Client: How does an antibody grip a site that mixes aromatic rings, histidines and charges of both signs? The target is RNA 2',3'-cyclic phosphodiesterase from Pseudomonadota, and the binder is an Fv.

Target: MESKEKETVLRLFFALWPNTVERTALAAWQPPLRESCGGRAMLPDTLHTTLVFVGNVAEHRLETLRLAAQEVSGRGFGLDLTEAHYWGHNHIVYAAPQTVPVQLADLVIDLEHSLRKHRFHFEQRPYKPHVTLLRNAQWSEASLPAMRTVRWRIEDFVLVHSLSDEQGARYEVLARFPLQGGD

Starting design: VH: EVQLLESGGGVVQPGGSLRLSCAASGFTFSSHDMNWVRQAPGRGLEWVSAISKDGDDTYYADSVKGRFTISRDNSKNTLYLQMNSLRAEDTAVYYCAKVGDFSFPFFRSKALEYWGQGTLVTVSS VL: DIVMTQSPLSLPVTPGEPASISCRSSQSLENDIGIDSLDWYLQKPGQSPQLLIYLASDRASGVPDRFSGSGSGTDFTLKISRVEAEDVGVYYCMQTFDSTPTFGQGTRLEIK

Consultant: It has to cover greasy surfaces while finding partners for the polar groups it buries. All structures here, and all verdicts on whether binding rises, falls or holds, are computed rather than measured. Numbering is sequential along each chain; binder residues carry VH or VL, and other numbered residues are the target's. Each round is compared with the reference, the best design so far.

Client: What about histidine in place of VH Phe106, in CDR-H3, with proline in place of VL Ser99, in CDR-L3?

Consultant: The pair outperforms the start in silico and becomes the reference. The phenylalanine packs against Trp87, Tyr94, Lys128 and His130, whereas the histidine here keeps only Trp87. Proline rests on His121 as serine does, and VL Ile35 gains contact with Asn90. These contacts don't clearly explain the gain.

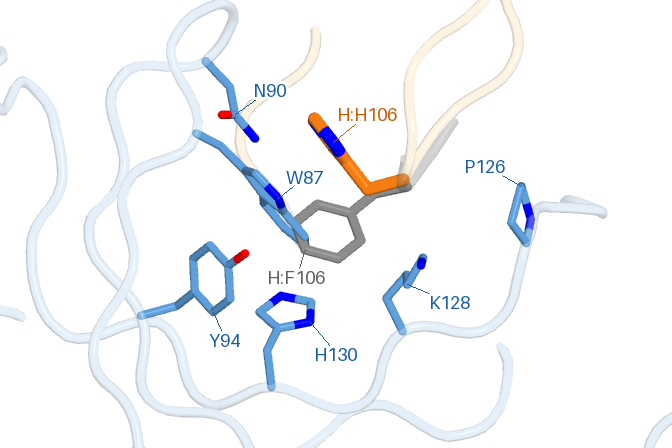
Histidine in place of VH Phe106 near target Trp87, Tyr94, Lys128 and His130, with the old side chain gray, the new one orange and target residues blue. The close-ups each come from a single predicted structure, whose polar contacts are dashed; only those that persist from model to model count as bonds in the text.

Client: And threonine in place of VL Ser28, with tyrosine in place of VL Asp58?

Consultant: That is expected to hurt. Either residue at VL 28 only grazes Arg11. The tyrosine, in CDR-L2, keeps the aspartate's hydrogen bond to His89 and adds packing, but VL Asp32 loses its packing on Thr50 and VL Ile35 leaves Asn90. Those losses may outweigh the local gain.

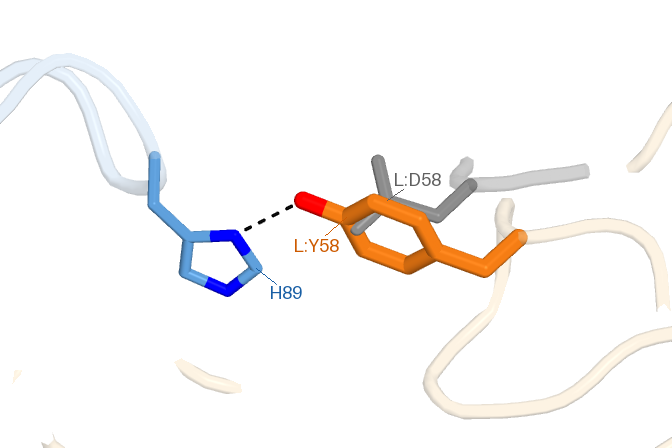
Tyrosine in place of VL Asp58, beside target His89.

Client: How about tyrosine in place of VH Arg108 and lysine in place of VL Phe97?

Consultant: This variant badly underperforms in silico, with no reliable binding pose. In the reference, the arginine has no consistent target contact, while the CDR-L3 phenylalanine lies against Arg11 and Phe53. Lysine would remove that ring and bring positive charge near Arg11, a plausible cause.

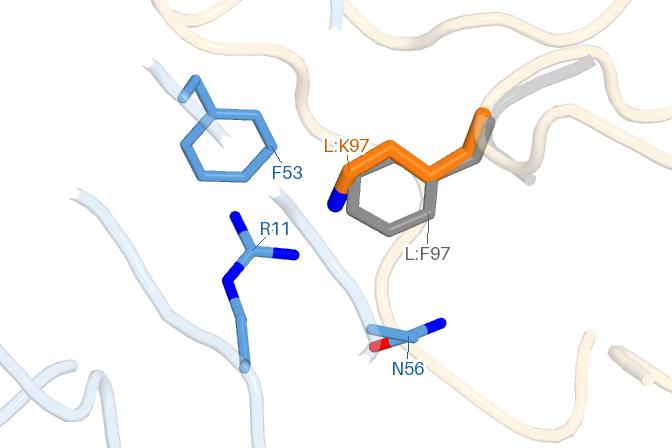
Lysine in place of VL Phe97, overlaid on the reference pose near target Arg11, Phe53 and Asn56.

Client: What of glutamate in place of VL Asp32 and arginine in place of VL Ile35, both in CDR-L1?

Consultant: They are expected to reduce affinity sharply, and the antibody docks differently. The aspartate hydrogen-bonds to Thr50, packs on Phe53 and forms a salt bridge with Arg125. Glutamate instead pairs with Arg11, reaching Phe13, Ser162 and Tyr171. The arginine keeps the isoleucine's Asn90 contact and adds hydrogen bonds to the backbone of His89 and Asn90. Perhaps the longer side chains cannot fit the original arrangement.

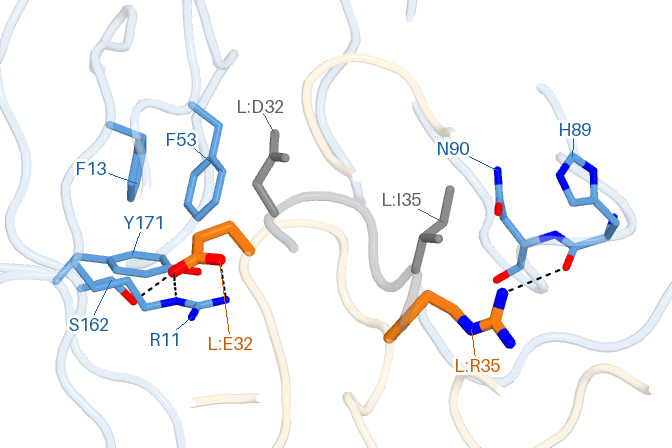
Glutamate in place of VL Asp32 and arginine in place of VL Ile35, with target Arg11, Phe53, His89 and Asn90.

Client: Suppose we take tyrosine in place of VH Phe104 and serine in place of VL Leu55?

Consultant: Expect that to hurt greatly; the complex has no dependable pose. Both original side chains pack against His89. Adding a hydroxyl to one and shrinking the other may spoil a nonpolar cradle for that ring.

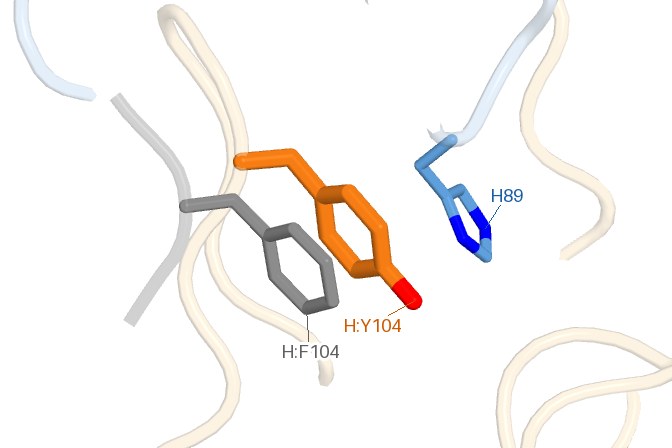
Tyrosine in place of VH Phe104, overlaid on the reference pose beside target His89.

Client: And valine in place of VH Tyr59, with glutamine in place of VH Arg108?

Consultant: The design underperforms by a wide margin in silico, and its placement is uncertain. The CDR-H2 tyrosine both packs on His121 and hydrogen-bonds to it. Valine lacks the reach and the hydroxyl, though losing the arginine could matter too.

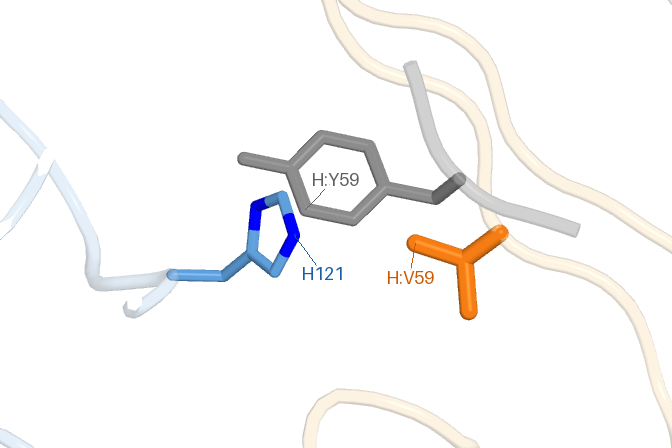
Valine in place of VH Tyr59, with target His121.

Client: What happens with leucine in place of VH Arg108 and phenylalanine in place of VL Asp32?

Consultant: A large drop in affinity is expected, without a trustworthy pose. Phenylalanine can supply neither the aspartate's hydrogen bond to Thr50 nor its salt bridge to Arg125. The arginine's own role remains unclear, because its replacements all come with another change.

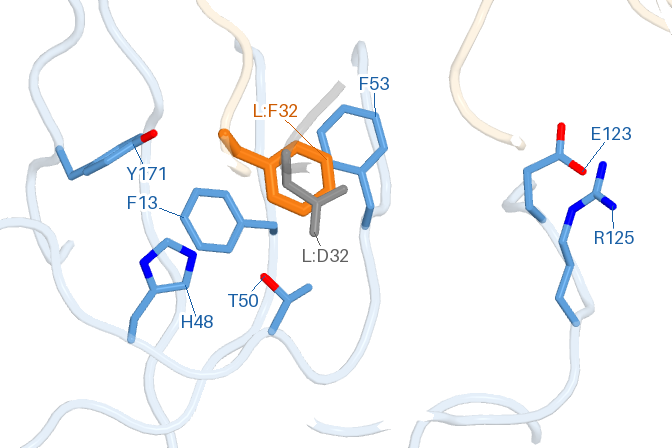
Phenylalanine in place of VL Asp32, near target Thr50, Phe53, Glu123 and Arg125.

Client: How do asparagine in place of VL Gln27 and asparagine in place of VL Asp36 fare?

Consultant: They are expected to help, and both carry forward. The contacts don't show why: the shorter amide at VL 27 gives up a hydrogen bond to Asn56, and neither residue at VL 36 steadily touches the target.

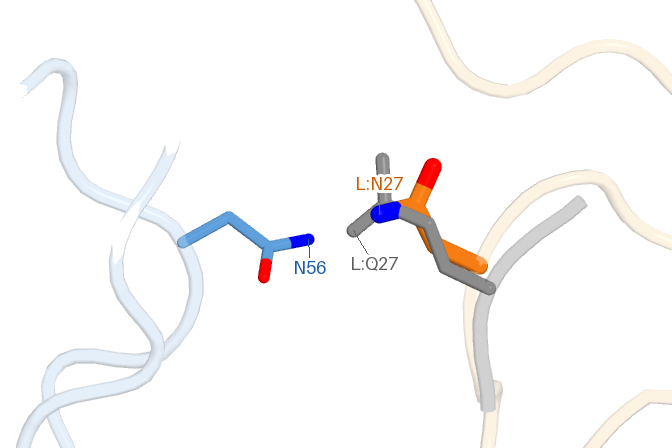
Asparagine in place of VL Gln27, beside target Asn56.

Client: What about asparagine in place of VH Phe107 and serine in place of VL Asp98?

Consultant: In silico, this underperforms severely, and the pose shifts. The phenylalanine packs on Glu123, whereas asparagine lies against Arg125. Serine loses the aspartate's hydrogen bond to Asn56. Shortening both side chains may loosen the hold on two separate patches.

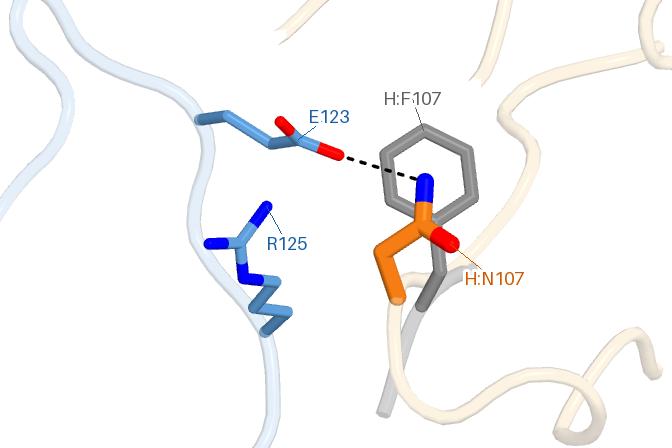
Asparagine in place of VH Phe107, with target Glu123 and Arg125.

Client: And aspartate in place of VL Ile33, with glutamate in place of VL Asp58?

Consultant: These are expected to enhance affinity, giving a new reference. The aspartate keeps the isoleucine's Trp87 packing and backbone hydrogen bond to Asn90, turns simple contact with Arg125 into a salt bridge, and hydrogen-bonds to His130. A carboxylate seems well suited to those neighbours. The glutamate retains the His89 hydrogen bond and adds packing, while VH His106 gains a hydrogen bond to Tyr94. Either replacement could drive the gain.

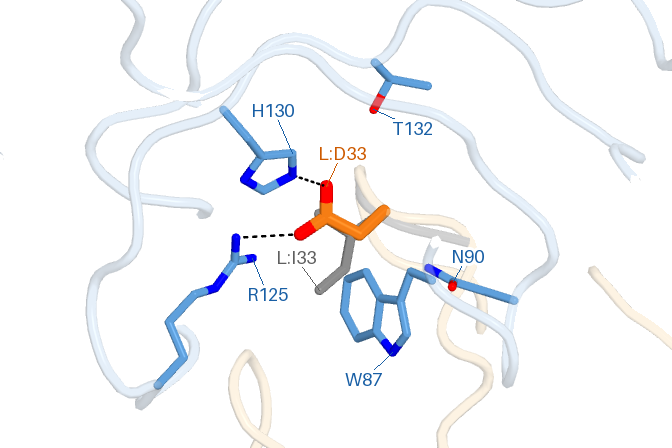
Aspartate in place of VL Ile33, among target Trp87, Asn90, Arg125 and His130.

Client: What comes of arginine in place of VL Asp32 and threonine in place of VL Phe97?

Consultant: They are expected to hurt badly, and no convincing pose emerges. The aspartate sits near the like-charged Glu123, but reversing its charge would trade the Arg125 salt bridge for repulsion. Threonine also removes the ring that meets Phe53.

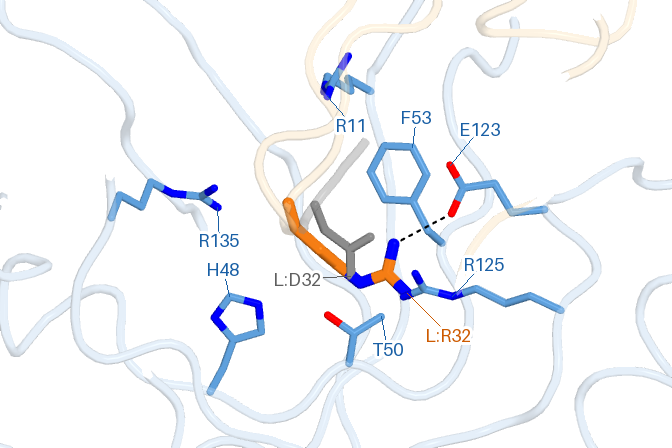
Arginine in place of VL Asp32, near target Thr50, Phe53, Glu123 and Arg125.

Client: How about threonine in place of VL Gly34 and leucine in place of VL Phe97?

Consultant: That combination underperforms in silico. Threonine hydrogen-bonds to Arg135, which glycine hardly reaches, but leucine only brushes Phe53, and VL Ile35 loses its Asn90 packing. Together with the lysine and threonine variants at VL 97, this suggests that an aromatic ring serves better there.

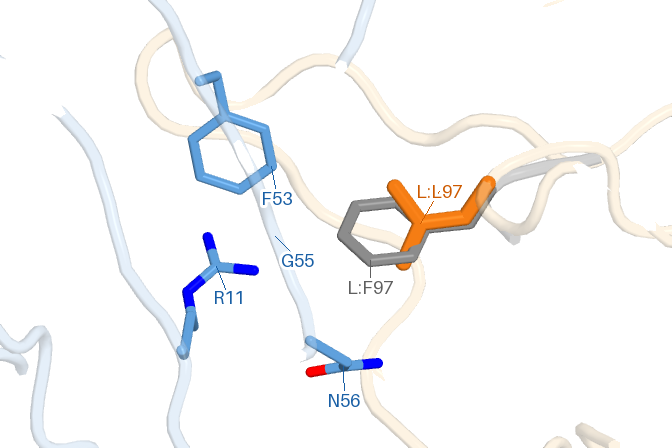
Leucine in place of VL Phe97, with target Arg11, Phe53 and Asn56.

Client: And threonine in place of VL Asn31, with tyrosine in place of VL Asp33?

Consultant: Affinity is expected to be greatly reduced, and the pose is unresolved. The asparagine packs on Phe53 and hydrogen-bonds to Glu123, which threonine may be too short to do. Tyrosine forfeits the Arg125 salt bridge and may crowd its neighbours.

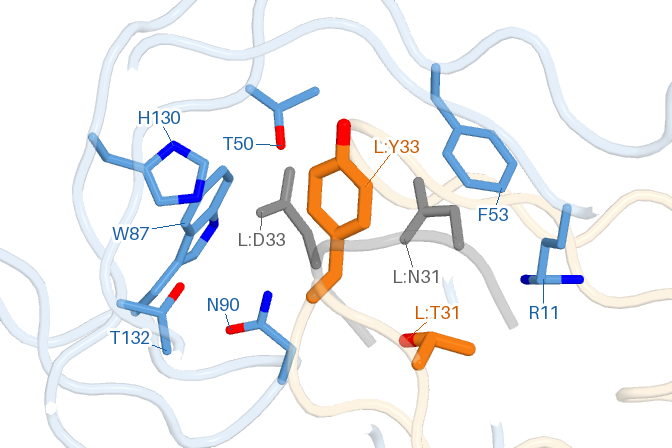
Tyrosine in place of VL Asp33 and threonine in place of VL Asn31, with target Phe53, Trp87, Asn90 and His130.

Client: What of phenylalanine in place of VL Gly34 and glutamate in place of VL Asp98?

Consultant: This outperforms the reference in silico and takes over from it. Where glycine makes scant contact, the ring packs against Met42, Ile92 and Arg135, plausibly covering unused nonpolar surface. Glutamate preserves the hydrogen bond to Asn56, while VL Asp32 loses a backbone hydrogen bond to Arg135. The ring looks the likelier contributor, but no variant isolates it.

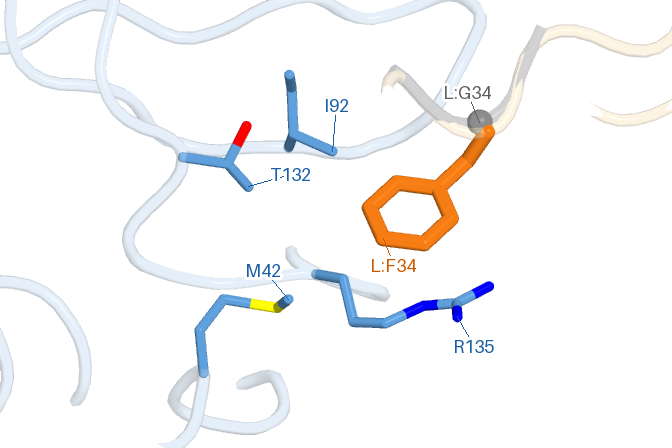
Phenylalanine in place of VL Gly34, with target Met42, Ile92 and Arg135.

Client: And leucine in place of VH Phe107, with glycine in place of VL Asp33?

Consultant: They are expected to hurt considerably, leaving no credible pose. The phenylalanine now packs on both Trp87 and Glu123, which leucine may not span. Glycine removes the side chain that engages Arg125 and His130, and may loosen the loop.

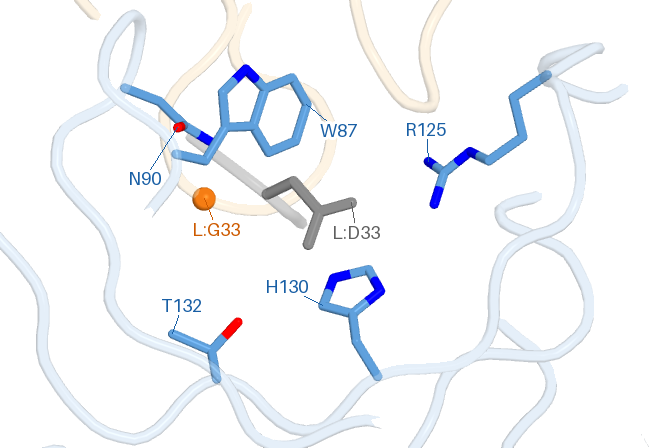
Glycine in place of VL Asp33, overlaid on the reference pose near target Trp87, Arg125 and His130.

Client: Where does that leave the design?

Consultant: The best overall comes from the round that introduces VL Phe34 and VL Glu98. It far outperforms the start in silico, with a confidently predicted interface, and also carries VH His106, VL Asn27, VL Asp33, VL Asn36, VL Glu58 and VL Pro99.

Its sequence: VH: EVQLLESGGGVVQPGGSLRLSCAASGFTFSSHDMNWVRQAPGRGLEWVSAISKDGDDTYYADSVKGRFTISRDNSKNTLYLQMNSLRAEDTAVYYCAKVGDFSFPHFRSKALEYWGQGTLVTVSS VL: DIVMTQSPLSLPVTPGEPASISCRSSNSLENDDFINSLDWYLQKPGQSPQLLIYLASERASGVPDRFSGSGSGTDFTLKISRVEAEDVGVYYCMQTFEPTPTFGQGTRLEIK

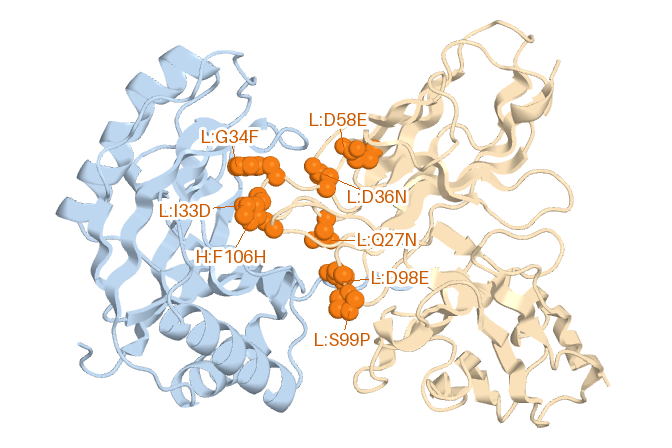
The whole final complex, target pale blue and binder pale orange, with side chains that differ from the start as orange spheres.

Client: So what does this target want from a binder?

Consultant: The predictions favor a CDR-L1 with short acids at VL 32 and 33, both paired with Arg125 and hydrogen-bonded to Thr50 and His130 respectively. Around them, they favor VL Asn31 facing Glu123, a ring at VL 34 against Met42 and Ile92, and a nonpolar residue at VL 35.

Elsewhere, the favored design sets phenylalanines at VH 104 and 107 against Trp87, VH His106 against Tyr94 and Lys128, VH Tyr59 against His121, and VL Phe97 against Phe53. Acids at VH 57, VL 58 and VL 98 meet Arg116, His89 and Asn56 respectively.

Since the replacements come in pairs, each preference is an inference. The predictions argue against lengthening VL Asp32 or removing its negative charge, putting tyrosine or glycine at VL 33, and trading the rings at VH 59, VH 107 or VL 97 for non-aromatic side chains. They also counsel caution with VH Arg108, despite its lack of steady target contact.